Client: Which surface does my nanobody cover? The target is a CpXC domain-containing protein from Cryptobacteroides, possibly just one domain of it.

Target sequence: MGGQKEKVSCRSCGKTTELEYASSVNVALNPELKQQVRSGSLFLWTCPECGSANLLNLPFLYHDPGEKLMILLSPSPVRSEDLPEGYTGRQVRSVGELVEKINIFDSGLDDIVIEMCKYVTCHELGKDVRLKFFKLGGADSEMTFTYPEDGQMQMVEVGFKVYEDCAGIVNRNPAMRQAATGLSEINQDWLSRFFA

Starting nanobody: DVQLVESGGGLVQAGGSLGLSCAASGTIDLPLSMGWYRQAPGKQREMVATSRTVLKPKYADSAKGRFTISRDNAKNTVYLQMNSLKPEDTAVYYCNYKTLSRGFDFEEYWGQGTQVTVSS

A model of the two together, with the target as the first chain:
Amino acid sequence: MGGQKEKVSCRSCGKTTELEYASSVNVALNPELKQQVRSGSLFLWTCPECGSANLLNLPFLYHDPGEKLMILLSPSPVRSEDLPEGYTGRQVRSVGELVEKINIFDSGLDDIVIEMCKYVTCHELGKDVRLKFFKLGGADSEMTFTYPEDGQMQMVEVGFKVYEDCAGIVNRNPAMRQAATGLSEINQDWLSRFFA
Amino acid sequence: DVQLVESGGGLVQAGGSLGLSCAASGTIDLPLSMGWYRQAPGKQREMVATSRTVLKPKYADSAKGRFTISRDNAKNTVYLQMNSLKPEDTAVYYCNYKTLSRGFDFEEYWGQGTQVTVSS
């Protein structure tokens, strides 16, 4: 686990402070920190001048050796680095995207397939909204996706059959998985590159 | 190629019932919606009922409580059970499928239509 110092500015009052923050977590070595990552609390900073809570968007590496998973949070895209053999690598640009990826992988799901599920679900809703995976749960194993609309957070439940069907389409297009090497940024824009 | 074939149309007296079916031939990678539209002489084609993958089935106001849509995914077949038929239900009924292709395009297919005539 590494500590780093960065200068951050409070979004409310503009005060700049040098902050020491954890730039990586290994959840096998520090399982208690996984919940702080998932809740987002690890990334909160209270400004000492005005008391406002700030969500830090600084470089951060999430490492789960048990799932052979590395997710790099970086506000700017970085070039892929070599990964340990058998590892899945991802990069994301926000804490919200980091939490989403963790939820997907912890559910035993493939985030490429989840992006296809989002694509199909948005089309059926007839809405131009940004879906995020929230959970897989319940006796019927339904996926819950969330999206903002009119200042409120909406939820849509999607049967797991949709995931299985979307997985079939993804598996019949092996170029998608072949393109997902290194620290890949897997999102709707990435998915659109495979449109015919 | 995908072709849709409707069946079950015909002549029925007011108050009667009729079952429509529509089967797809060919390969469909991912069916998203399967539904029924109708067009009476001199009128625009209108949605009657649509079976959707994520959301609940959608019904036109004129069909609610009288018509029931169902589907058999193993047979790529959609059904419309029409009860309490009225002369106003007289139209050509068209099957409509919306799918996601292997190239990730949303595609739409239509059947040739089947005539439903409800006599008073």
């Amino acid at each position: 686990m590494g500590g780093q110092k960065e200068k951050v500015s409070c979004r409310s009052c503009g005060k700049t402070t040098e902050l020491e923050y954890a730039s990586s977590v290994n959840v096998a070595l520090n399982p208690e920190l996984k919940q702080q990552v998932r809740s987002g609390s690890l990334f909160l900073w209270t400004c000492p001048e005005c008391g406002s809570a700030n969500l830090l968007n600084l470089p951060f590496l999430y490492h789960d050796p048990g799932e052979k998973l590395m997710i790099l949070l970086s506000p700017s895209p970085v070039r892929s680095e070599d990964l340990p053999e058998g590892y899945t690598g991802r990069q994301v640009r926000s804490v919200g995207e980091l939490v989403e990826k963790i939820n997907i992988f912890d559910s035993g799901l493939d985030d490429i397939v989840i992006e296809m599920c989002k694509y199909v679900t948005c089309h059926e809703l007839g809405k131009d909204v940004r879906l995020k995976f929230f959970k897989l749960g319940g006796a019927d194993s339904e996926m819950t996706f969330t999206y903002p609309e009119d200042g409120q957070m909406q939820m849509v439940e999607v049967g797991f059959k949709v995931y299985e069907d979307c997985a079939g389409i993804v598996n019949r297009n092996p170029a998608m998985r072949q393109a997902a090497t290194g620290l890949s940024e897997i999102n709707q824009d990435w998915l659109s590159r495979f449109f015919a | 190629d995908v072709q849709l074939v409707e069946s079950g149309g015909g002549l029925v007296q007011a108050g009667g019932s009729l079952g429509l079916s529509c089967a797809a031939s060919g390969t469909i990678d991912l069916p998203l919606s399967m539904g029924w539209y109708r067009q009476a002489p001199g009128k625009q084609r209108e949605m009657v009922a649509t079976s959707r993958t994520v959301l609940k089935p959608k019904y036109a106001d004129s069909a609610k409580g009288r018509f029931t849509i169902s589907r058999d995914n193993a047979k790529n077949t959609v059904y419309l059970q029409m009860n309490s038929l009225k002369p106003e239900d007289t139209a050509v009924y068209y099957c409509n499928y919306k799918t996601l292709s292997r190239g990730f395009d949303f595609e739409e297919y239509w059947g040739q239509g089947t005539q439903v005539t409800v006599s008073s």

Consultant: It covers a mostly helical face and the target's C-terminal tail. CDR1 lies against target D165, I169 and R172, CDR2 gathers around target E124, and CDR3 reaches a hydrophobic patch including target M116, F194 and F195. Numbering is sequential along each chain. All the structures and outcomes we discuss are computed, and none is measured.

Client: The first candidate is D105R in CDR3, where the aspartate only grazes target A196. What happens?

Consultant: It is predicted to bind more tightly and becomes the incumbent, the design that further mutations build on. The arginine hydrogen-bonds to the backbone of target A196. That residue ends the chain, so a positive side chain probably suits its carboxylate better than an acid does.

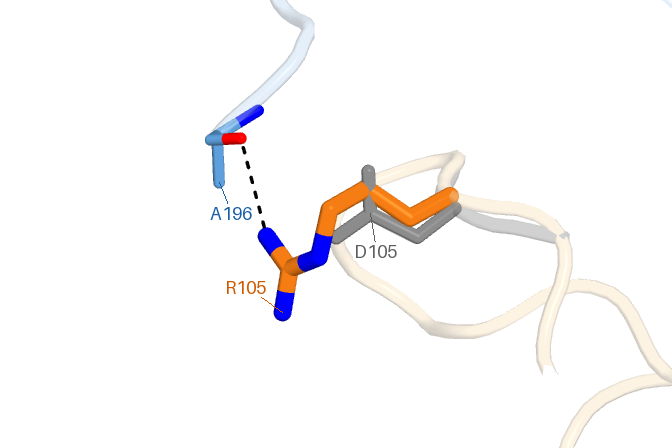
D105R is shown by target A196, with the old side chain gray, the new one orange and the target blue. Only one of the repeated predictions is pictured each time, with dashes for its possible hydrogen bonds; only those that persist from model to model count as bonds in the text.

Client: What about P31F with F104L? Binder P31 has no steady contact, while F104 lies against target M116, I169, N173, M176, F194 and F195.

Consultant: That is a large predicted loss, so the incumbent stays. Leucine keeps only target F194 and F195, and CDR3 loses hydrogen bonds to target Y119 and A196. The loop seems to loosen, though neither mutation can be blamed alone.

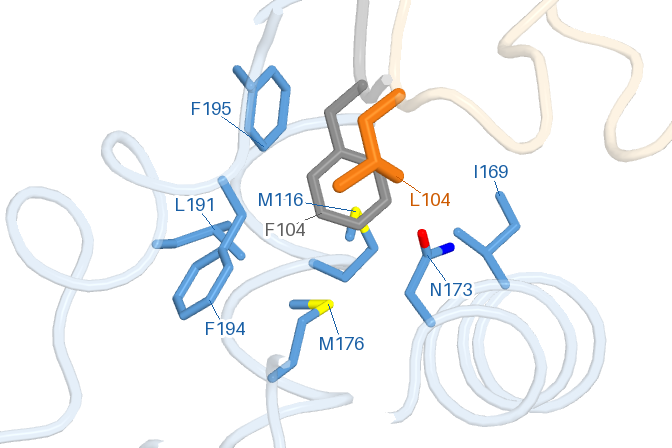
F104L is shown among target M116, I169, F194 and F195.

Client: And L100E? That CDR3 leucine rests on target Y119 and I169.

Consultant: Predicted affinity is far lower, and the mutation is dropped. The candidate has no reliable placement, but a charge would plausibly be costly to bury on this hydrophobic surface.

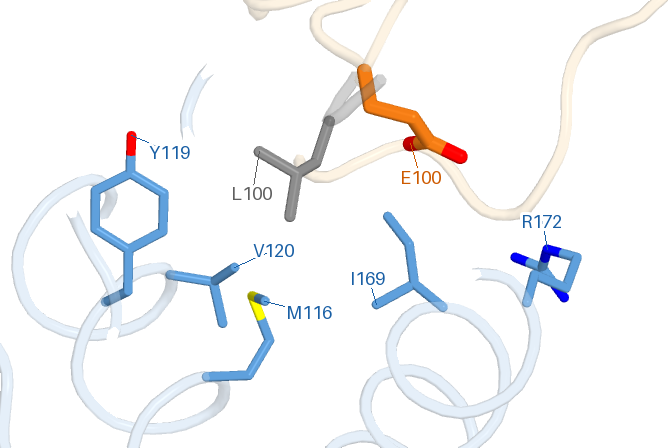
L100E is laid onto the earlier design's pose near target Y119 and I169.

Client: Next are L30F, R52W, V54T and L100Q together. Binder L30 touches target D165, R52 touches target E124, V54 meets target T121, E124 and V158, and L100 sits as before.

Consultant: They are predicted to impair binding severely and are discarded. The pose is too uncertain to give contacts. Added bulk and lost hydrophobic packing could both contribute.

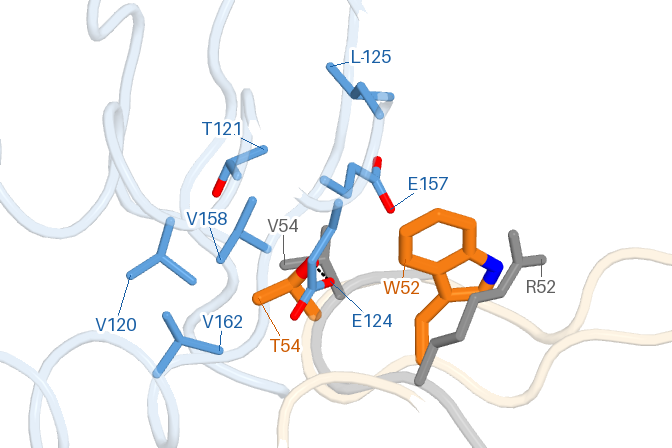
V54T and R52W are shown near target T121, E124 and V158.

Client: How do L55I and R102Y fare? Binder L55 contacts target E124 and L125, while R102 brushes target I169, R172 and N173.

Consultant: This candidate is predicted to bind much more weakly, leaving the incumbent in place. Without a dependable pose, contacts cannot explain why.

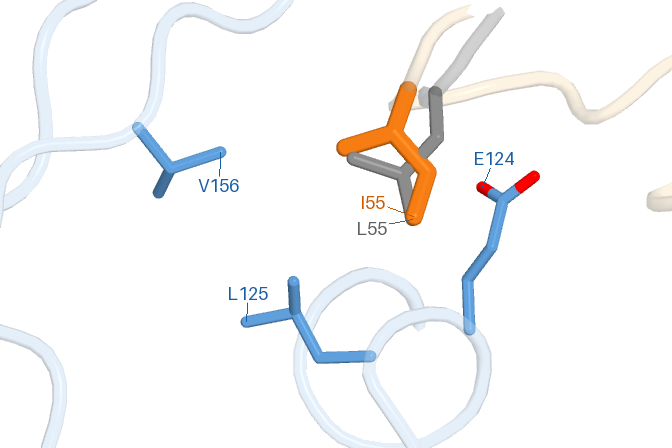
L55I is shown beside target E124, L125 and V156.

Client: Suppose L55Q comes with L100V, replacing the leucines against target E124 and L125, and against target Y119 and I169?

Consultant: The predicted loss is large, and both leucines stay. Glutamine keeps the backbone hydrogen bond to target E124 but stops packing against it, while valine trades target Y119 for M116. Either greater polarity or shorter reach might be responsible.

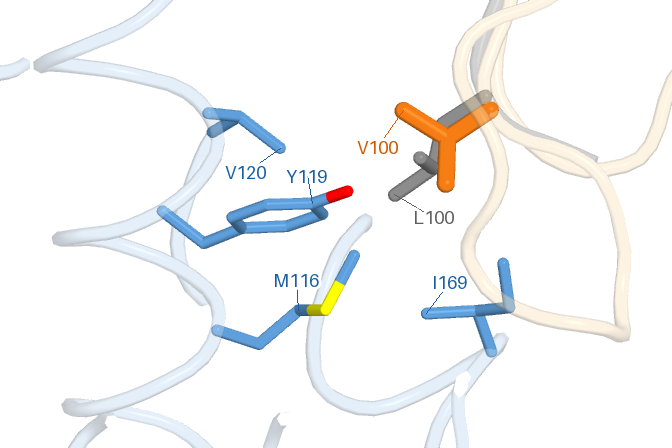
L100V is shown with target M116, Y119 and I169.

Client: What of K98V with F104L? Binder K98, in CDR3, has no lasting contact, and F104 occupies the hydrophobic patch around target M116 and F195.

Consultant: Predicted affinity is higher, and both mutations enter the incumbent. Leucine now meets target M116, L191, F194 and F195 and keeps the backbone hydrogen bond to target Y119. Valine just grazes target H123, while binder R102 gains contacts with target R172 and N173. The loop may settle differently, but the credit belongs to the pair.

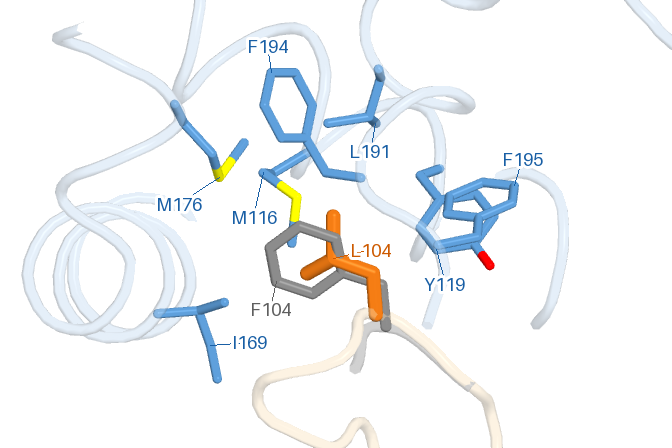
F104L is shown against target M116, Y119, L191, F194 and F195.

Client: Does T53S matter? This CDR2 threonine makes a backbone hydrogen bond to target E124.

Consultant: It is predicted to be helpful and is carried forward. Serine makes the same bond, so the contacts do not explain the difference.

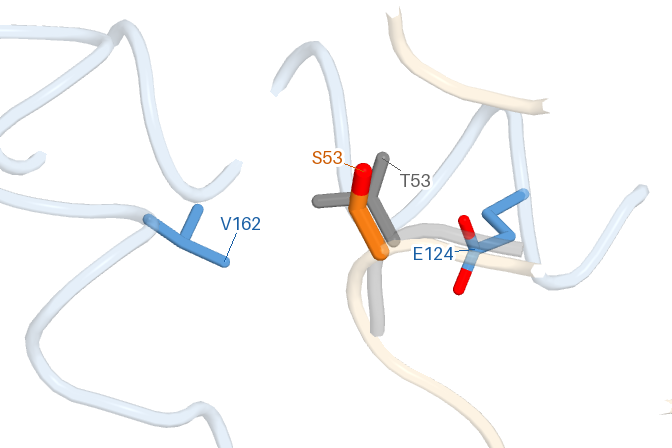
T53S is shown near target E124 and V162.

Client: What about P31F with G103N? Binder P31 still lacks a steady partner, and G103 bonds backbone to backbone with target A196.

Consultant: The pair is predicted to bind more weakly and is set aside. Asparagine keeps that bond and adds packing against target A196, while phenylalanine finds no steady contact. Binder R102 stops packing against target R172, but the cause is unclear.

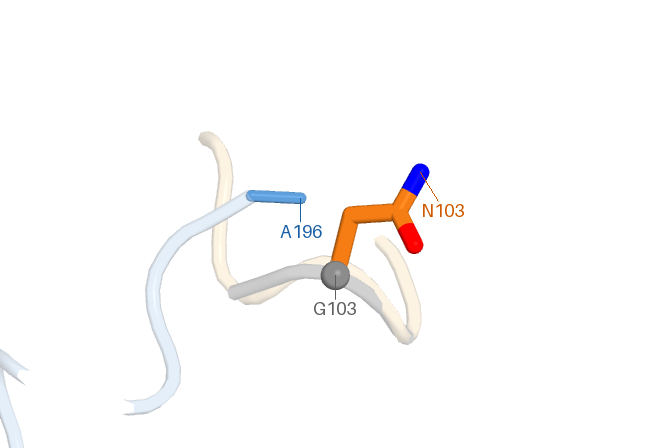
G103N is shown beside target A196.

Client: And P31F alone, replacing that same unengaged CDR1 proline?

Consultant: It is predicted to be harmful, so proline stays. The ring has no steady partner, and neighboring binder L32 shifts from target V120 to H123. In this setting, the mutation may disturb the loop without burying the ring in return.

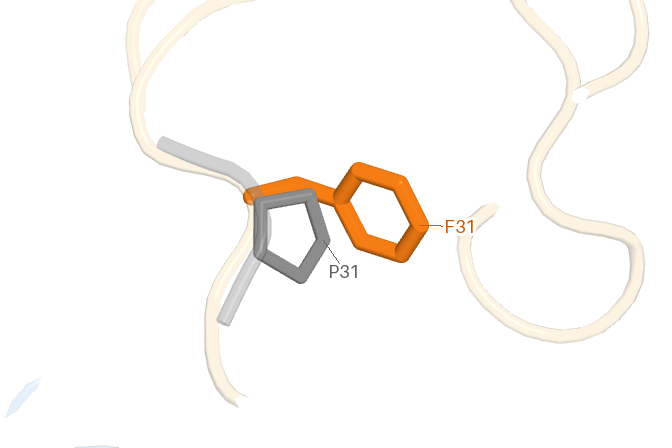
P31F is shown with no target residue close enough to draw.

Client: How does L104V do? The leucine touches target M116, L191, F194 and F195.

Consultant: Predicted affinity is lower, and leucine is retained. Valine meets target M116, Y119 and F195 but loses L191, F194 and the backbone hydrogen bond to Y119. It is probably too short for this patch.

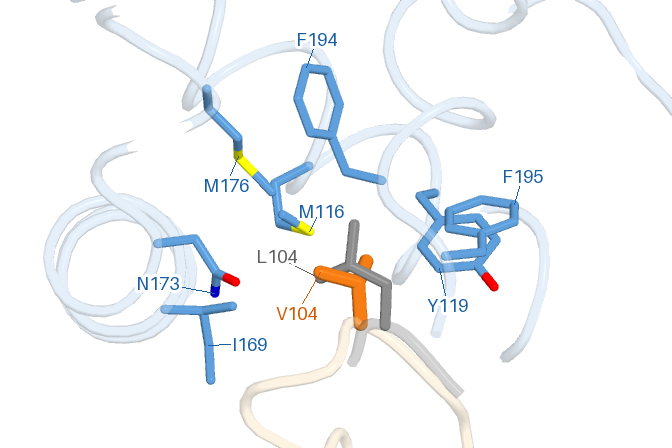
L104V is shown among target M116, Y119, F194 and F195.

Client: What does S53E do, given the serine's backbone bond to target E124?

Consultant: It is predicted to be harmless but no better, so the incumbent stands. Glutamate keeps the bond and packs against target V162, yet approaches negatively charged target D165. Packing and repulsion may roughly cancel.

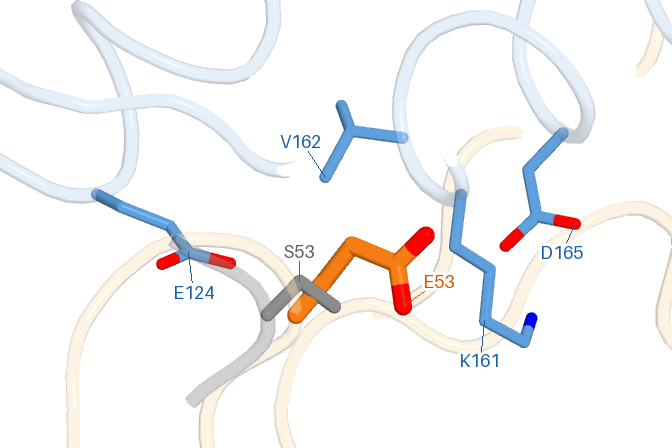
S53E is shown near target E124, V162 and D165.

Client: Now take L30I, L55F, S101N and L104F. Binder L30 touches target D165 and I169, L55 rests on target L125, S101 grazes target I169, and L104 sits in the hydrophobic patch.

Consultant: The set is a large predicted loss and is not kept. Binder F104 recovers its original contacts and F55 reaches target V156, but I30 loses target D165 and N101 has no steady partner. Backbone hydrogen bonds to target R172 and N173 also disappear, which may outweigh the added packing. No single mutation is isolated.

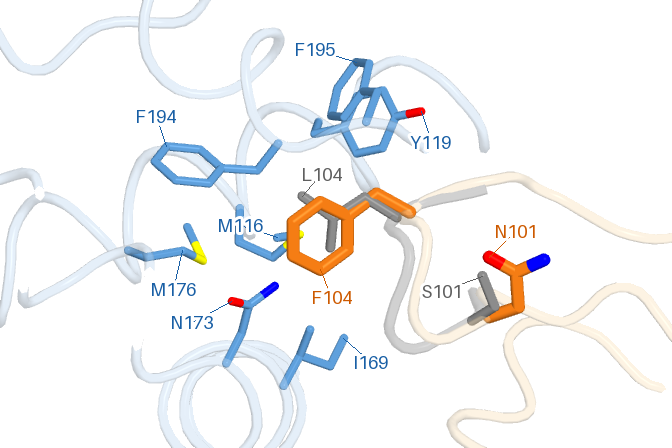
L104F and S101N are shown with target M116, I169, N173 and F195.

Client: And S53D, at the serine whose backbone bonds to target E124?

Consultant: It is predicted to bind far more weakly, so serine remains. The bond survives, but aspartate sits near target D165 without glutamate's packing against target V162. The repulsion probably goes uncompensated.

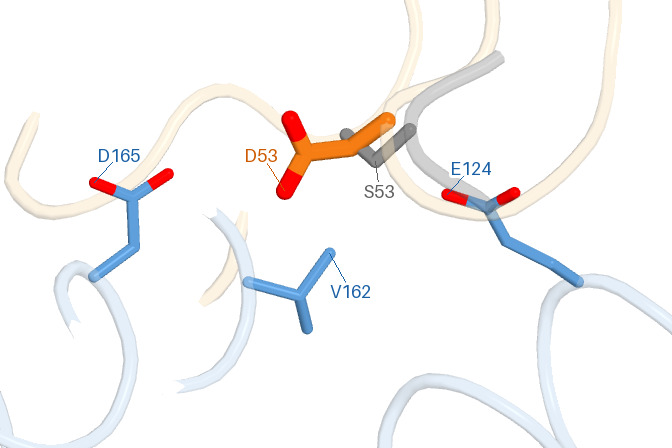
S53D is shown near target E124, V162 and D165.

Client: What about P31F, L32A, S101G and G103N? Binder P31 has no steady contact, L32 touches target V120, S101 brushes target I169, and G103 bonds to target A196.

Consultant: Together they are predicted to improve binding, and all four are kept. Binder F31 now nestles against target V120, V162, D165, C166 and I169. Binder A32 and G101 make no steady contact, N103 adds packing against target A196, and D29 loses its salt bridge to target R172. Shrinking binder L32 plausibly makes room for the ring, though no candidate tests that separately.

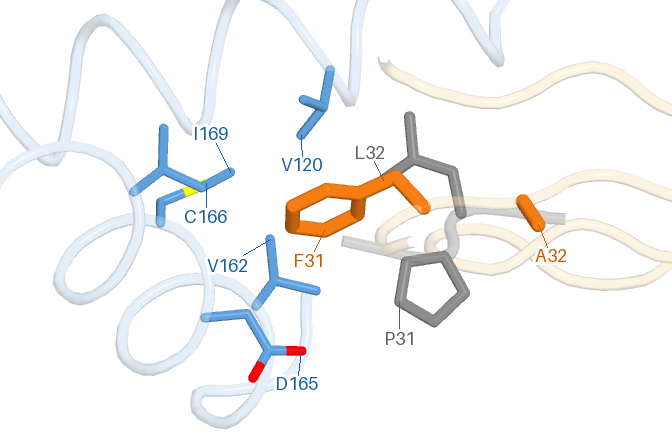
P31F and L32A are shown with target V120, V162, D165, C166 and I169.

Client: Which design comes out best overall?

Consultant: That one, carrying P31F, L32A, T53S, K98V, S101G, G103N, F104L and D105R. It is predicted to bind far more tightly than the start, with a confidently modelled interface.

Final nanobody: DVQLVESGGGLVQAGGSLGLSCAASGTIDLFASMGWYRQAPGKQREMVATSRSVLKPKYADSAKGRFTISRDNAKNTVYLQMNSLKPEDTAVYYCNYVTLGRNLRFEEYWGQGTQVTVSS

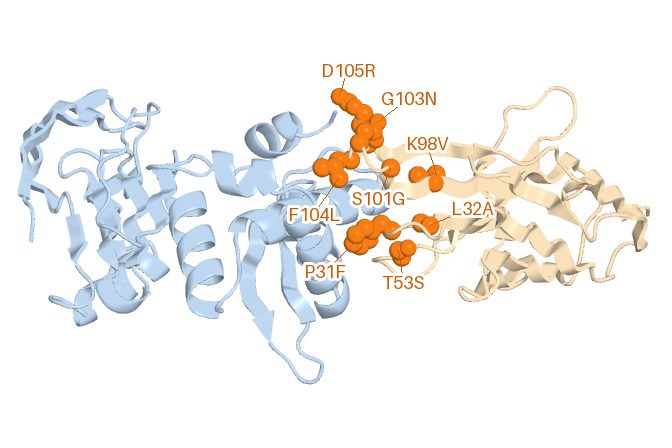
The final complex is shown with the target pale blue, the binder pale orange and the changed side chains as orange spheres.

Client: So what does this target want from a binder?

Consultant: The predictions favor three anchors. In CDR1, binder L30 and an aromatic residue at 31 cover the surface around target D165 and I169, although the ring engages only in the combination that includes a small residue at 32. In CDR2, binder positions 52 to 55 hydrogen-bond to target E124, with serine favored at 53 and hydrophobic valine and leucine at 54 and 55. In CDR3, binder L104, adopted alongside V98, meets target Y119 and F195, N103 and R105 hold target A196, and aromatic F106 covers target Y119, V120 and H123.

They disfavor glutamate at binder position 100, aspartate at 53, valine at 104, and phenylalanine at 31 on its own. Every combination replacing binder L55 is also a predicted loss, though none isolates it. Judge mutations in context, since P31F and F104L each appear in both predicted gains and predicted losses.